# Designing a minibinder against an archaeal tyrosine phosphatase domain protein

The target was a tyrosine-specific protein phosphatase domain-containing protein from a Candidatus Woesearchaeota archaeon.

Target sequence: MIIHCMGYVQASQYQPQVSTLAIRIYDSYSGSSNTSDIPLQPSPHYQILEYLIDDQDPDYYLENDPTYDIRRLQQGHALFTPELATQLLHDFEKSQRGCLELLVHCTLGGSRSPAIAIALNEIFQLGNDSEEMKERYKPYNQFVYRLLKEAANSHQADSR

Starting binder: SDIPGELPHEKRGRIKVKIEKMVVKMTMELLKEGKIKIEQVQDLHMKVLPVLYKLLDPGKDFEEVREEVIETIEEFVEENQ

Here is the predicted structure of the unmutated complex.
Amino acid sequence: MIIHCMGYVQASQYQPQVSTLAIRIYDSYSGSSNTSDIPLQPSPHYQILEYLIDDQDPDYYLENDPTYDIRRLQQGHALFTPELATQLLHDFEKSQRGCLELLVHCTLGGSRSPAIAIALNEIFQLGNDSEEMKERYKPYNQFVYRLLKEAANSHQADSR
Amino acid sequence: SDIPGELPHEKRGRIKVKIEKMVVKMTMELLKEGKIKIEQVQDLHMKVLPVLYKLLDPGKDFEEVREEVIETIEEFVEENQ
């Protein structure tokens, strides 16, 4: 499965030529959840998933201040959660059936969207070189990546 | 500092988001003016991101990073004219 990571300027201009699953990542600071200022092009090729995930990493704050109360981020941001990670994996597994390509975008295409794309490539064995992707998109959001990988392990345990 | 009780690292994260919005707006204007092409946008943003991440370093001056982002965009445009 071909994977495209980009920012939403490039994504808004993208014309899918084949059945494409689009994962759109928004942030909460615009004052309107699940809202994008720039829509994707209308296309019968798109199936669209949308998530509100701020570009935050609690480890950054804890490394700089071990006494930092991460609830401050949770109160002021749409922080990625294990529950949302589980939901994203479930949505992807259902929606990717019959799609030939995956498009993942966030604001500039270098943090949240690569983290999700790399994680999905590894979890669902989409056939791309994850080490090349990790090098190309350094530094992708490690927290988002980690929560998706952890949710995949827990999902396997829970599916019995 | 514009938010009471905001910690320095929290401010750095908020300013990073503001500069990302500026980059998006500048990118859209450059496309509308024909100064860059859509196939160049990813390369432009991948050049901007390392500069933007300097905001996360303690002691970095916000206005210096903002100006460096603007200069990076301007240099990219000049190189592709």
């Amino acid at each position: 499965m071909i994977i495209h990571c980009m920012g939403y300027v490039q994504a808004s201009q993208y014309q899918p030529q084949v059945s494409t699953l689009a994962i759109r990542i928004y942030d909460s600071y615009s004052g309107s959840s699940n809202t994008s200022d720039i829509p994707l092009q209308p296309s019968p090729h798109y199936q669209i998933l949308e998530y509100l995930i701020d570009d935050q990493d609690p480890d950054y704050y804890l490394e700089n201040d071990p006494t930092y109360d991460i609830r401050r981020l949770q109160q002021g941001h749409a922080l990625f959660t294990p529950e949302l990670a589980t939901q994203l994996l479930h949505d992807f597994e259902k929606s990717q059936r019959g799609c030939l390509e995956l498009l993942v975008h966030c604001t500039l295409g270098g943090s949240r969207s690569p983290a999700i794309a790399i994680a999905l490539n590894e979890i669902f064995q989409l056939g791309n070189d994850s080490e090349e992707m990790k090098e190309r998109y350094k530094p992708y959001n490690q927290f988002v990546y980690r929560l998706l990988k952890e949710a995949a392990n827990s999902h396997q345990a829970d599916s019995r | 500092s514009d938010i009471p009780g905001e910690l320095p690292h929290e401010k750095r994260g908020r300013i990073k988001v503001k500069i990302e919005k500026m980059v998006v707006k500048m990118t859209m204007e450059l496309l509308k003016e024909g100064k860059i092409k859509i196939e160049q946008v990813q390369d432009l943003h991948m050049k901007v991101l390392p500069v933007l991440y300097k905001l996360l370093d303690p002691g970095k001056d916000f206005e210096e990073v903002r100006e460096e982002v603007i200069e990076t965009i301007e240099e990219f445009v000049e190189e592709n004219q």

All structures and changes in binding described here were predicted by a computational model, not measured.

## The N-terminal loop and the two helices

The first mutant changed the binder's L to M at position 7 and L to T at position 56. The predicted effect was neutral. In the N-terminal loop, M7 kept leucine's contact with target R72 but lost target Y68. In helix 2, T56 added a hydrogen bond to target Y60, while binder H9 slipped away from that tyrosine. Gains and losses may have cancelled.

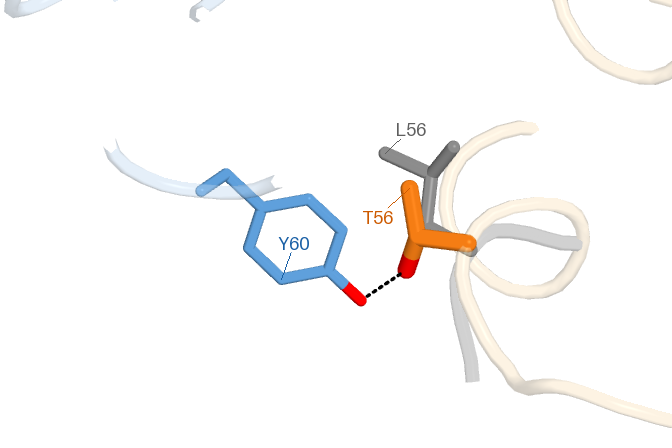
L to T at position 56 beside target Y60, with the old side chain gray, the new one orange and target residues blue. Dashes in these pictures mark polar contacts in a single prediction; the text follows the consensus of the predictions, so the two can differ.

Changing K to N at position 21 and T to S at position 27 left the binder about as likely to bind, by the model. Both sat in helix 1. Position 21 only grazed the target before and after, and S27 still rested against target V9, suggesting that threonine's methyl group was dispensable.

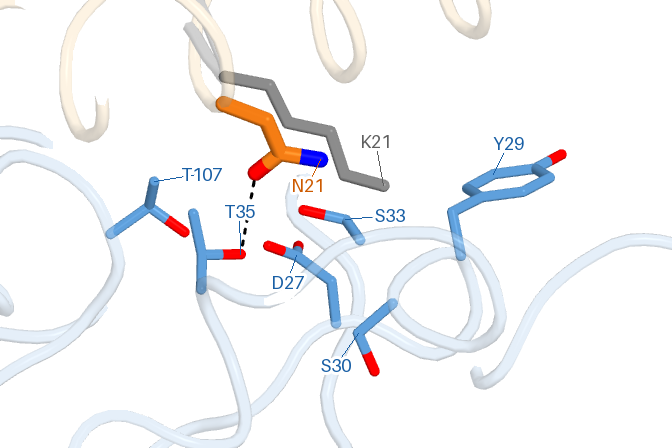
K to N at position 21, with target D27, Y29, S30, S33, T35 and T107.

With K to Q at position 21 and P to Q at position 58, expected binding was again unchanged. Q21 merely brushed target Y29, and Q58 lost proline's faint contact with target N64. Target Y60 exchanged binder H9 and L56 for R12 and D57, so this edge seemed to accept different partners.

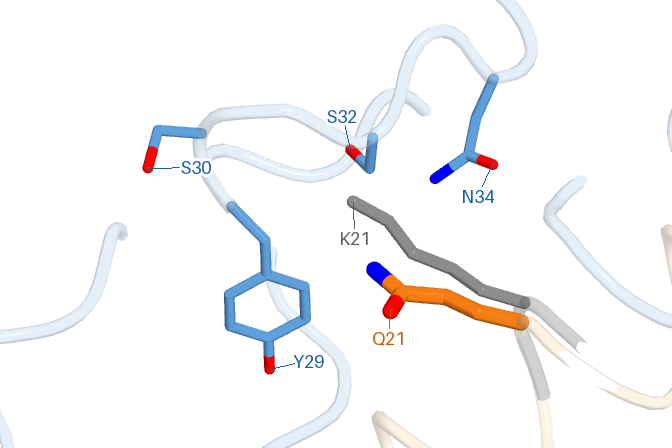
K to Q at position 21, with target Y29, S30, S32 and N34.

The next mutant, K to I at position 16 and L to I at position 52, was expected to bind about equally well. Uncharged I16 gave up the salt bridge to target D55, while position 52 remained barely within reach of target L108. A new hydrogen bond from binder Y53 to that aspartate may have compensated.

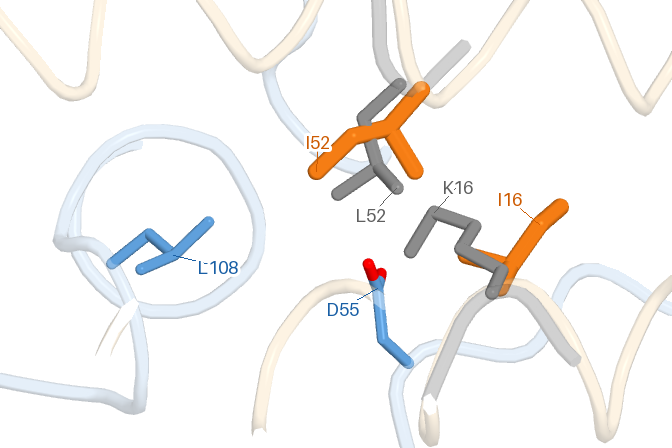
K to I at position 16 and L to I at position 52, with target D55 and L108.

## Around target Y60, Y68 and R72

E to D at position 6 with L to A at position 56 had no clear predicted effect. D6 lost a marginal contact with target R72, and A56 still touched target Y60 but without the backbone hydrogen bond. The binder shifted, and its G5 and L7 also let go of target R72. These losses did not explain the steady outcome.

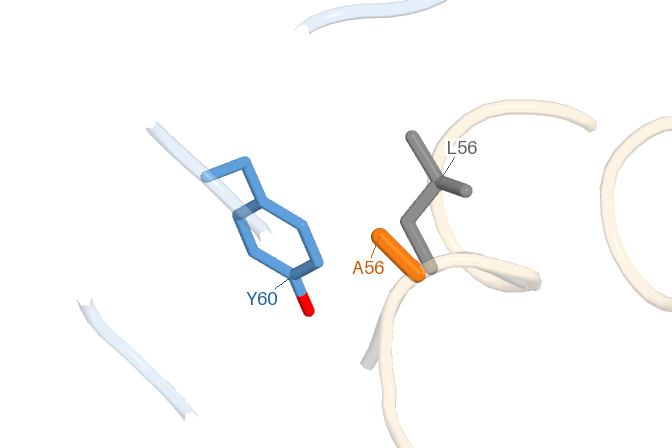
L to A at position 56, beside target Y60.

Replacing E with D at position 10 and L with I at position 56 also left predicted binding where it was. E10 had formed a hydrogen bond to target Y68 and a salt bridge to target R72; the shorter aspartate made neither and lay against target H77. I56 lost the backbone hydrogen bond but contacted both Y60 and Y61 of the target.

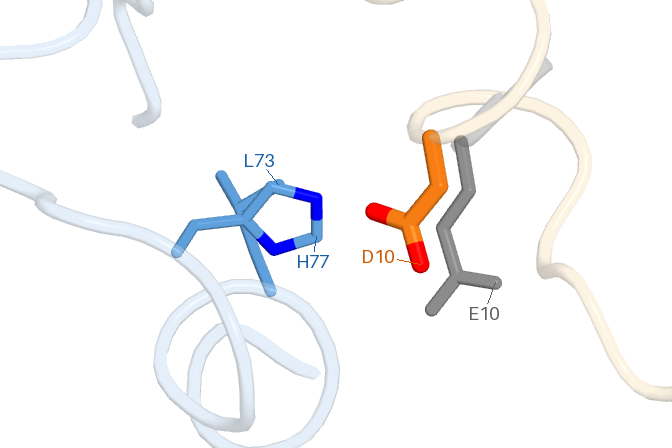
E to D at position 10, with target L73 and H77 and the old binder overlaid on the new pose.

## The helical face along target V9, D55 and L108

A mutant with M to K at position 28 and Y to R at position 53 was no more or less likely to bind, by the model. K28 stayed against target V9, plausibly through its hydrocarbon stem, but lost target I38. R53 preserved tyrosine's contact with target P139 and added hydrogen bonds to the target backbone at G110 and P139.

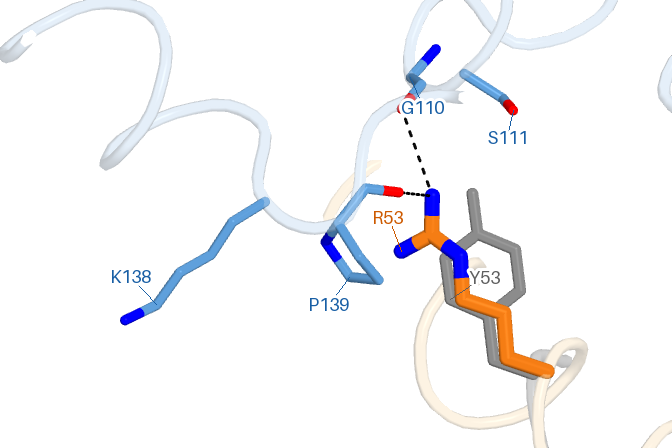
Y to R at position 53, with target G110, S111, K138 and P139.

For K to Y at position 16 and K to R at position 21, the predicted effect was neutral. Y16 replaced the salt bridge to target D55 with a hydrogen bond and close packing, perhaps an even exchange, and R21 settled against target S30. The starting binder remained the best design so far.

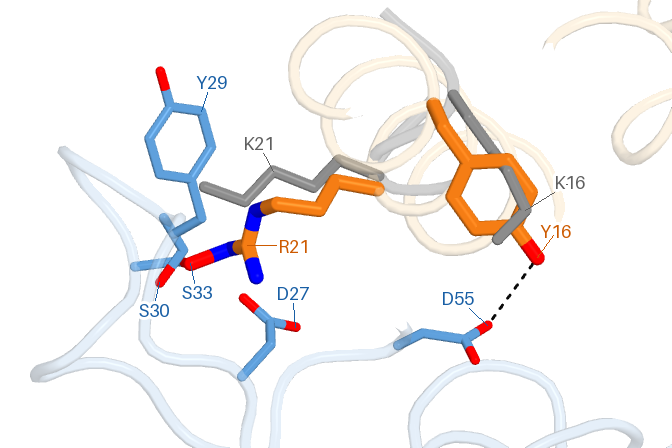
K to R at position 21 and K to Y at position 16, with target D27, Y29, S30, S33 and D55.

Mutating K to L at position 25 and H to N at position 45 gave what was expected to be a stronger binder. Position 25 had no lasting target contact in either form. In helix 2, N45 kept histidine's contact with target L108 and added a hydrogen bond to its backbone, a natural partner for a small amide. Binder Q42 also moved its hydrogen bonds from target C5 and Y137 to the backbone of target G7. N45 was the likelier contributor, though it was not tested alone. Both mutations were carried forward in the new best design so far.

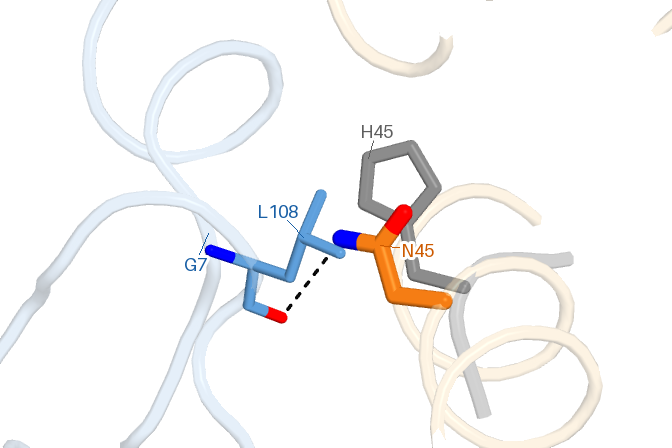
H to N at position 45, with target G7 and L108.

The next mutant combined L to A at position 7, E to N at position 20 and V to E at position 24. It was far less likely to bind, by the model. A7 lost target Y68 and scarcely reached target R72. N20 removed a like-charge clash with target D55 but moved from target L108 to T107. E24 put a carboxylate against target Y8 and V9, where valine had met V9 and T35. Lost hydrophobic packing and a charge on a nonpolar surface could both have contributed.

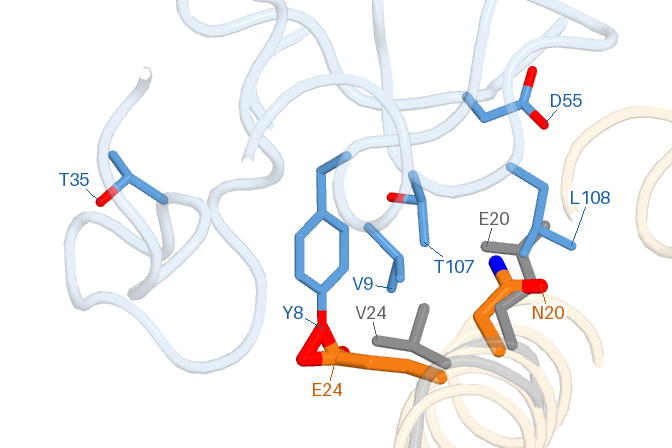
V to E at position 24 and E to N at position 20, with target Y8, V9, T35, D55, T107 and L108.

For E to L at position 10, M to I at position 28 and L to F at position 49, the predicted effect was negative. L10 abandoned target Y68 and R72 for H77, and I28 stayed on target V9. The bulkier F49 touched target G110 and S111 but lost L108. Aspartate at position 10 had earlier shed the same contacts without penalty, so their loss alone was an unconvincing explanation.

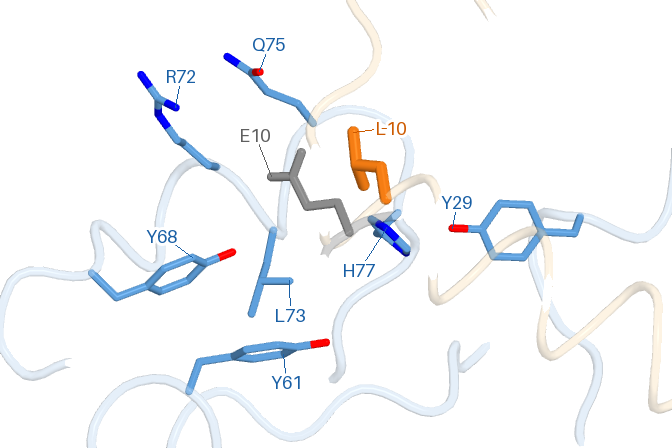
E to L at position 10, with target Y29, Y61, Y68, R72, L73, Q75 and H77.

## Across both helices and the loop

With L to M at position 7, Q to G at position 42 and P to M at position 58, the binder was more likely to bind, by the model. M7 retained target Y68 and R72, and M58 made no persistent contact. G42 surrendered glutamine's hydrogen bonds to the target backbone at G7, L108 and G109. The binder shifted, bringing its P8 against target Y68 and letting the backbone of its H9 hydrogen-bond to target Q56 and Y68. A repulsion between binder E20 and target D55 also disappeared. Removing the glutamine side chain may have allowed this reseating, but no mutant isolated it. All three mutations passed into the best design so far.

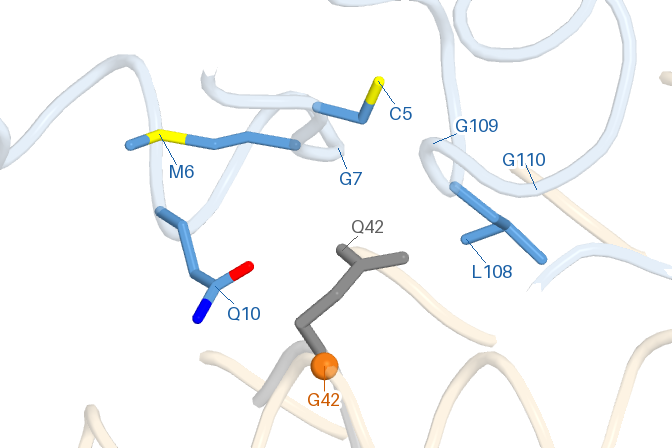
Q to G at position 42, with target C5, M6, G7, Q10, L108, G109 and G110.

A weaker binder was expected from G to E at position 5, G to Y at position 13 and V to A at position 17. E5 kept the backbone hydrogen bond to target R72, while A17 held target Y29 but lost D27. Y13, in helix 1, hydrogen-bonded to target D27 and D54 and filled space beside Q56. However, binder P8's packing and H9's backbone hydrogen bonds vanished, suggesting that the large ring displaced them.

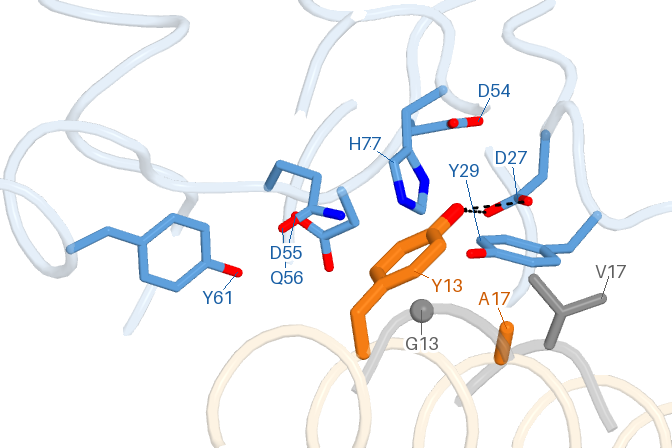
G to Y at position 13 and V to A at position 17, with target D27, Y29, D54, D55, Q56, Y61 and H77.

Changing H to L at position 9 and Y to N at position 53 had a negative predicted effect. H9 had nestled among target Y61, Y68, R72 and L73, making side-chain hydrogen bonds that leucine could not; L9 lay instead by target Y60, Y61 and N64. The short N53 lost tyrosine's hydrogen bonds to target D55 and S111 and hardly reached P139.

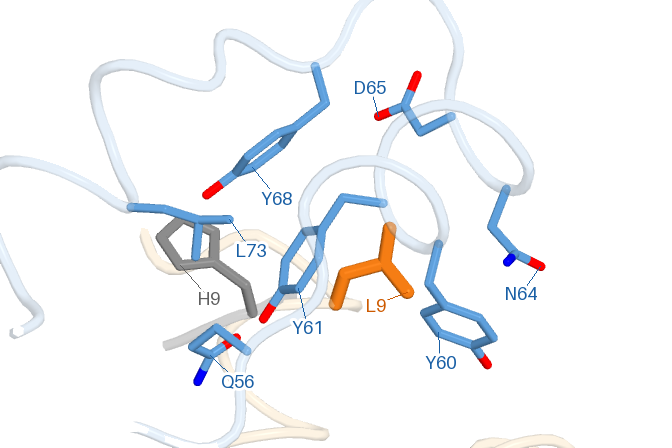
H to L at position 9, with target Q56, Y60, Y61, N64, D65, Y68 and L73.

The mutant with L to M at position 49 and Y to L at position 53 was expected to bind about as well as the best design so far. Flexible M49 kept target L108 and G110 and added S111. L53 lost the hydrogen bonds but stayed against target P139, hinting that packing mattered more at this position. Neither mutation was kept.

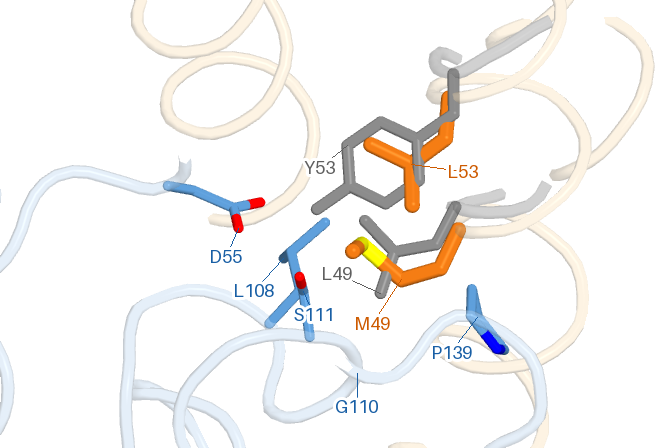
L to M at position 49 and Y to L at position 53, with target D55, L108, G110, S111 and P139.

## What the target wants from a binder

The best design overall carried M7, L25, G42, N45 and M58. It had a confidently modelled interface and was expected to be a far stronger binder than the start.

Final binder: SDIPGEMPHEKRGRIKVKIEKMVVLMTMELLKEGKIKIEQVGDLNMKVLPVLYKLLDMGKDFEEVREEVIETIEEFVEENQ

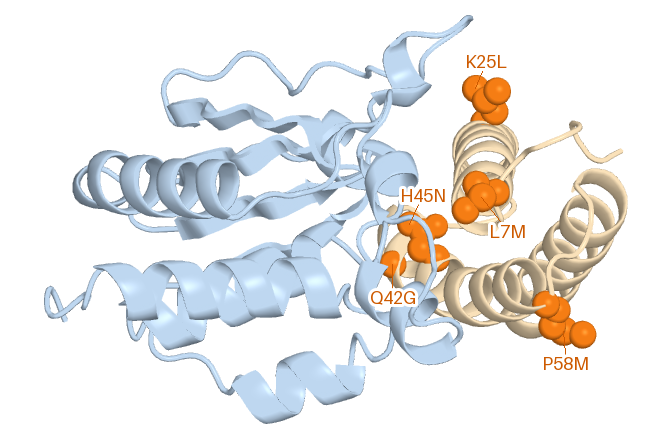
The final complex, with the target pale blue, the binder pale orange and side chains that differ from the start as orange spheres.

Because mutations came in groups, each preference was an inference. Near target Y68 and R72, the predictions favored a sizeable hydrophobic residue at binder position 7 and a hydrogen-bonding histidine at 9. Along helix 1, they favored glycine at 13, valine at 17 and nonpolar contact with target V9 from position 24. Along helix 2, they favored glycine at 42, asparagine at 45 for the backbone of target L108, leucine or methionine at 49, and a side chain at 53 able to reach target P139. Binder positions 16, 21 and 56 tolerated varied chemistry.

The mutants predicted to be weaker suggested avoiding alanine at 7, leucine at 9 or 10, bulky rings at 13 or 49, and a negative charge at 24.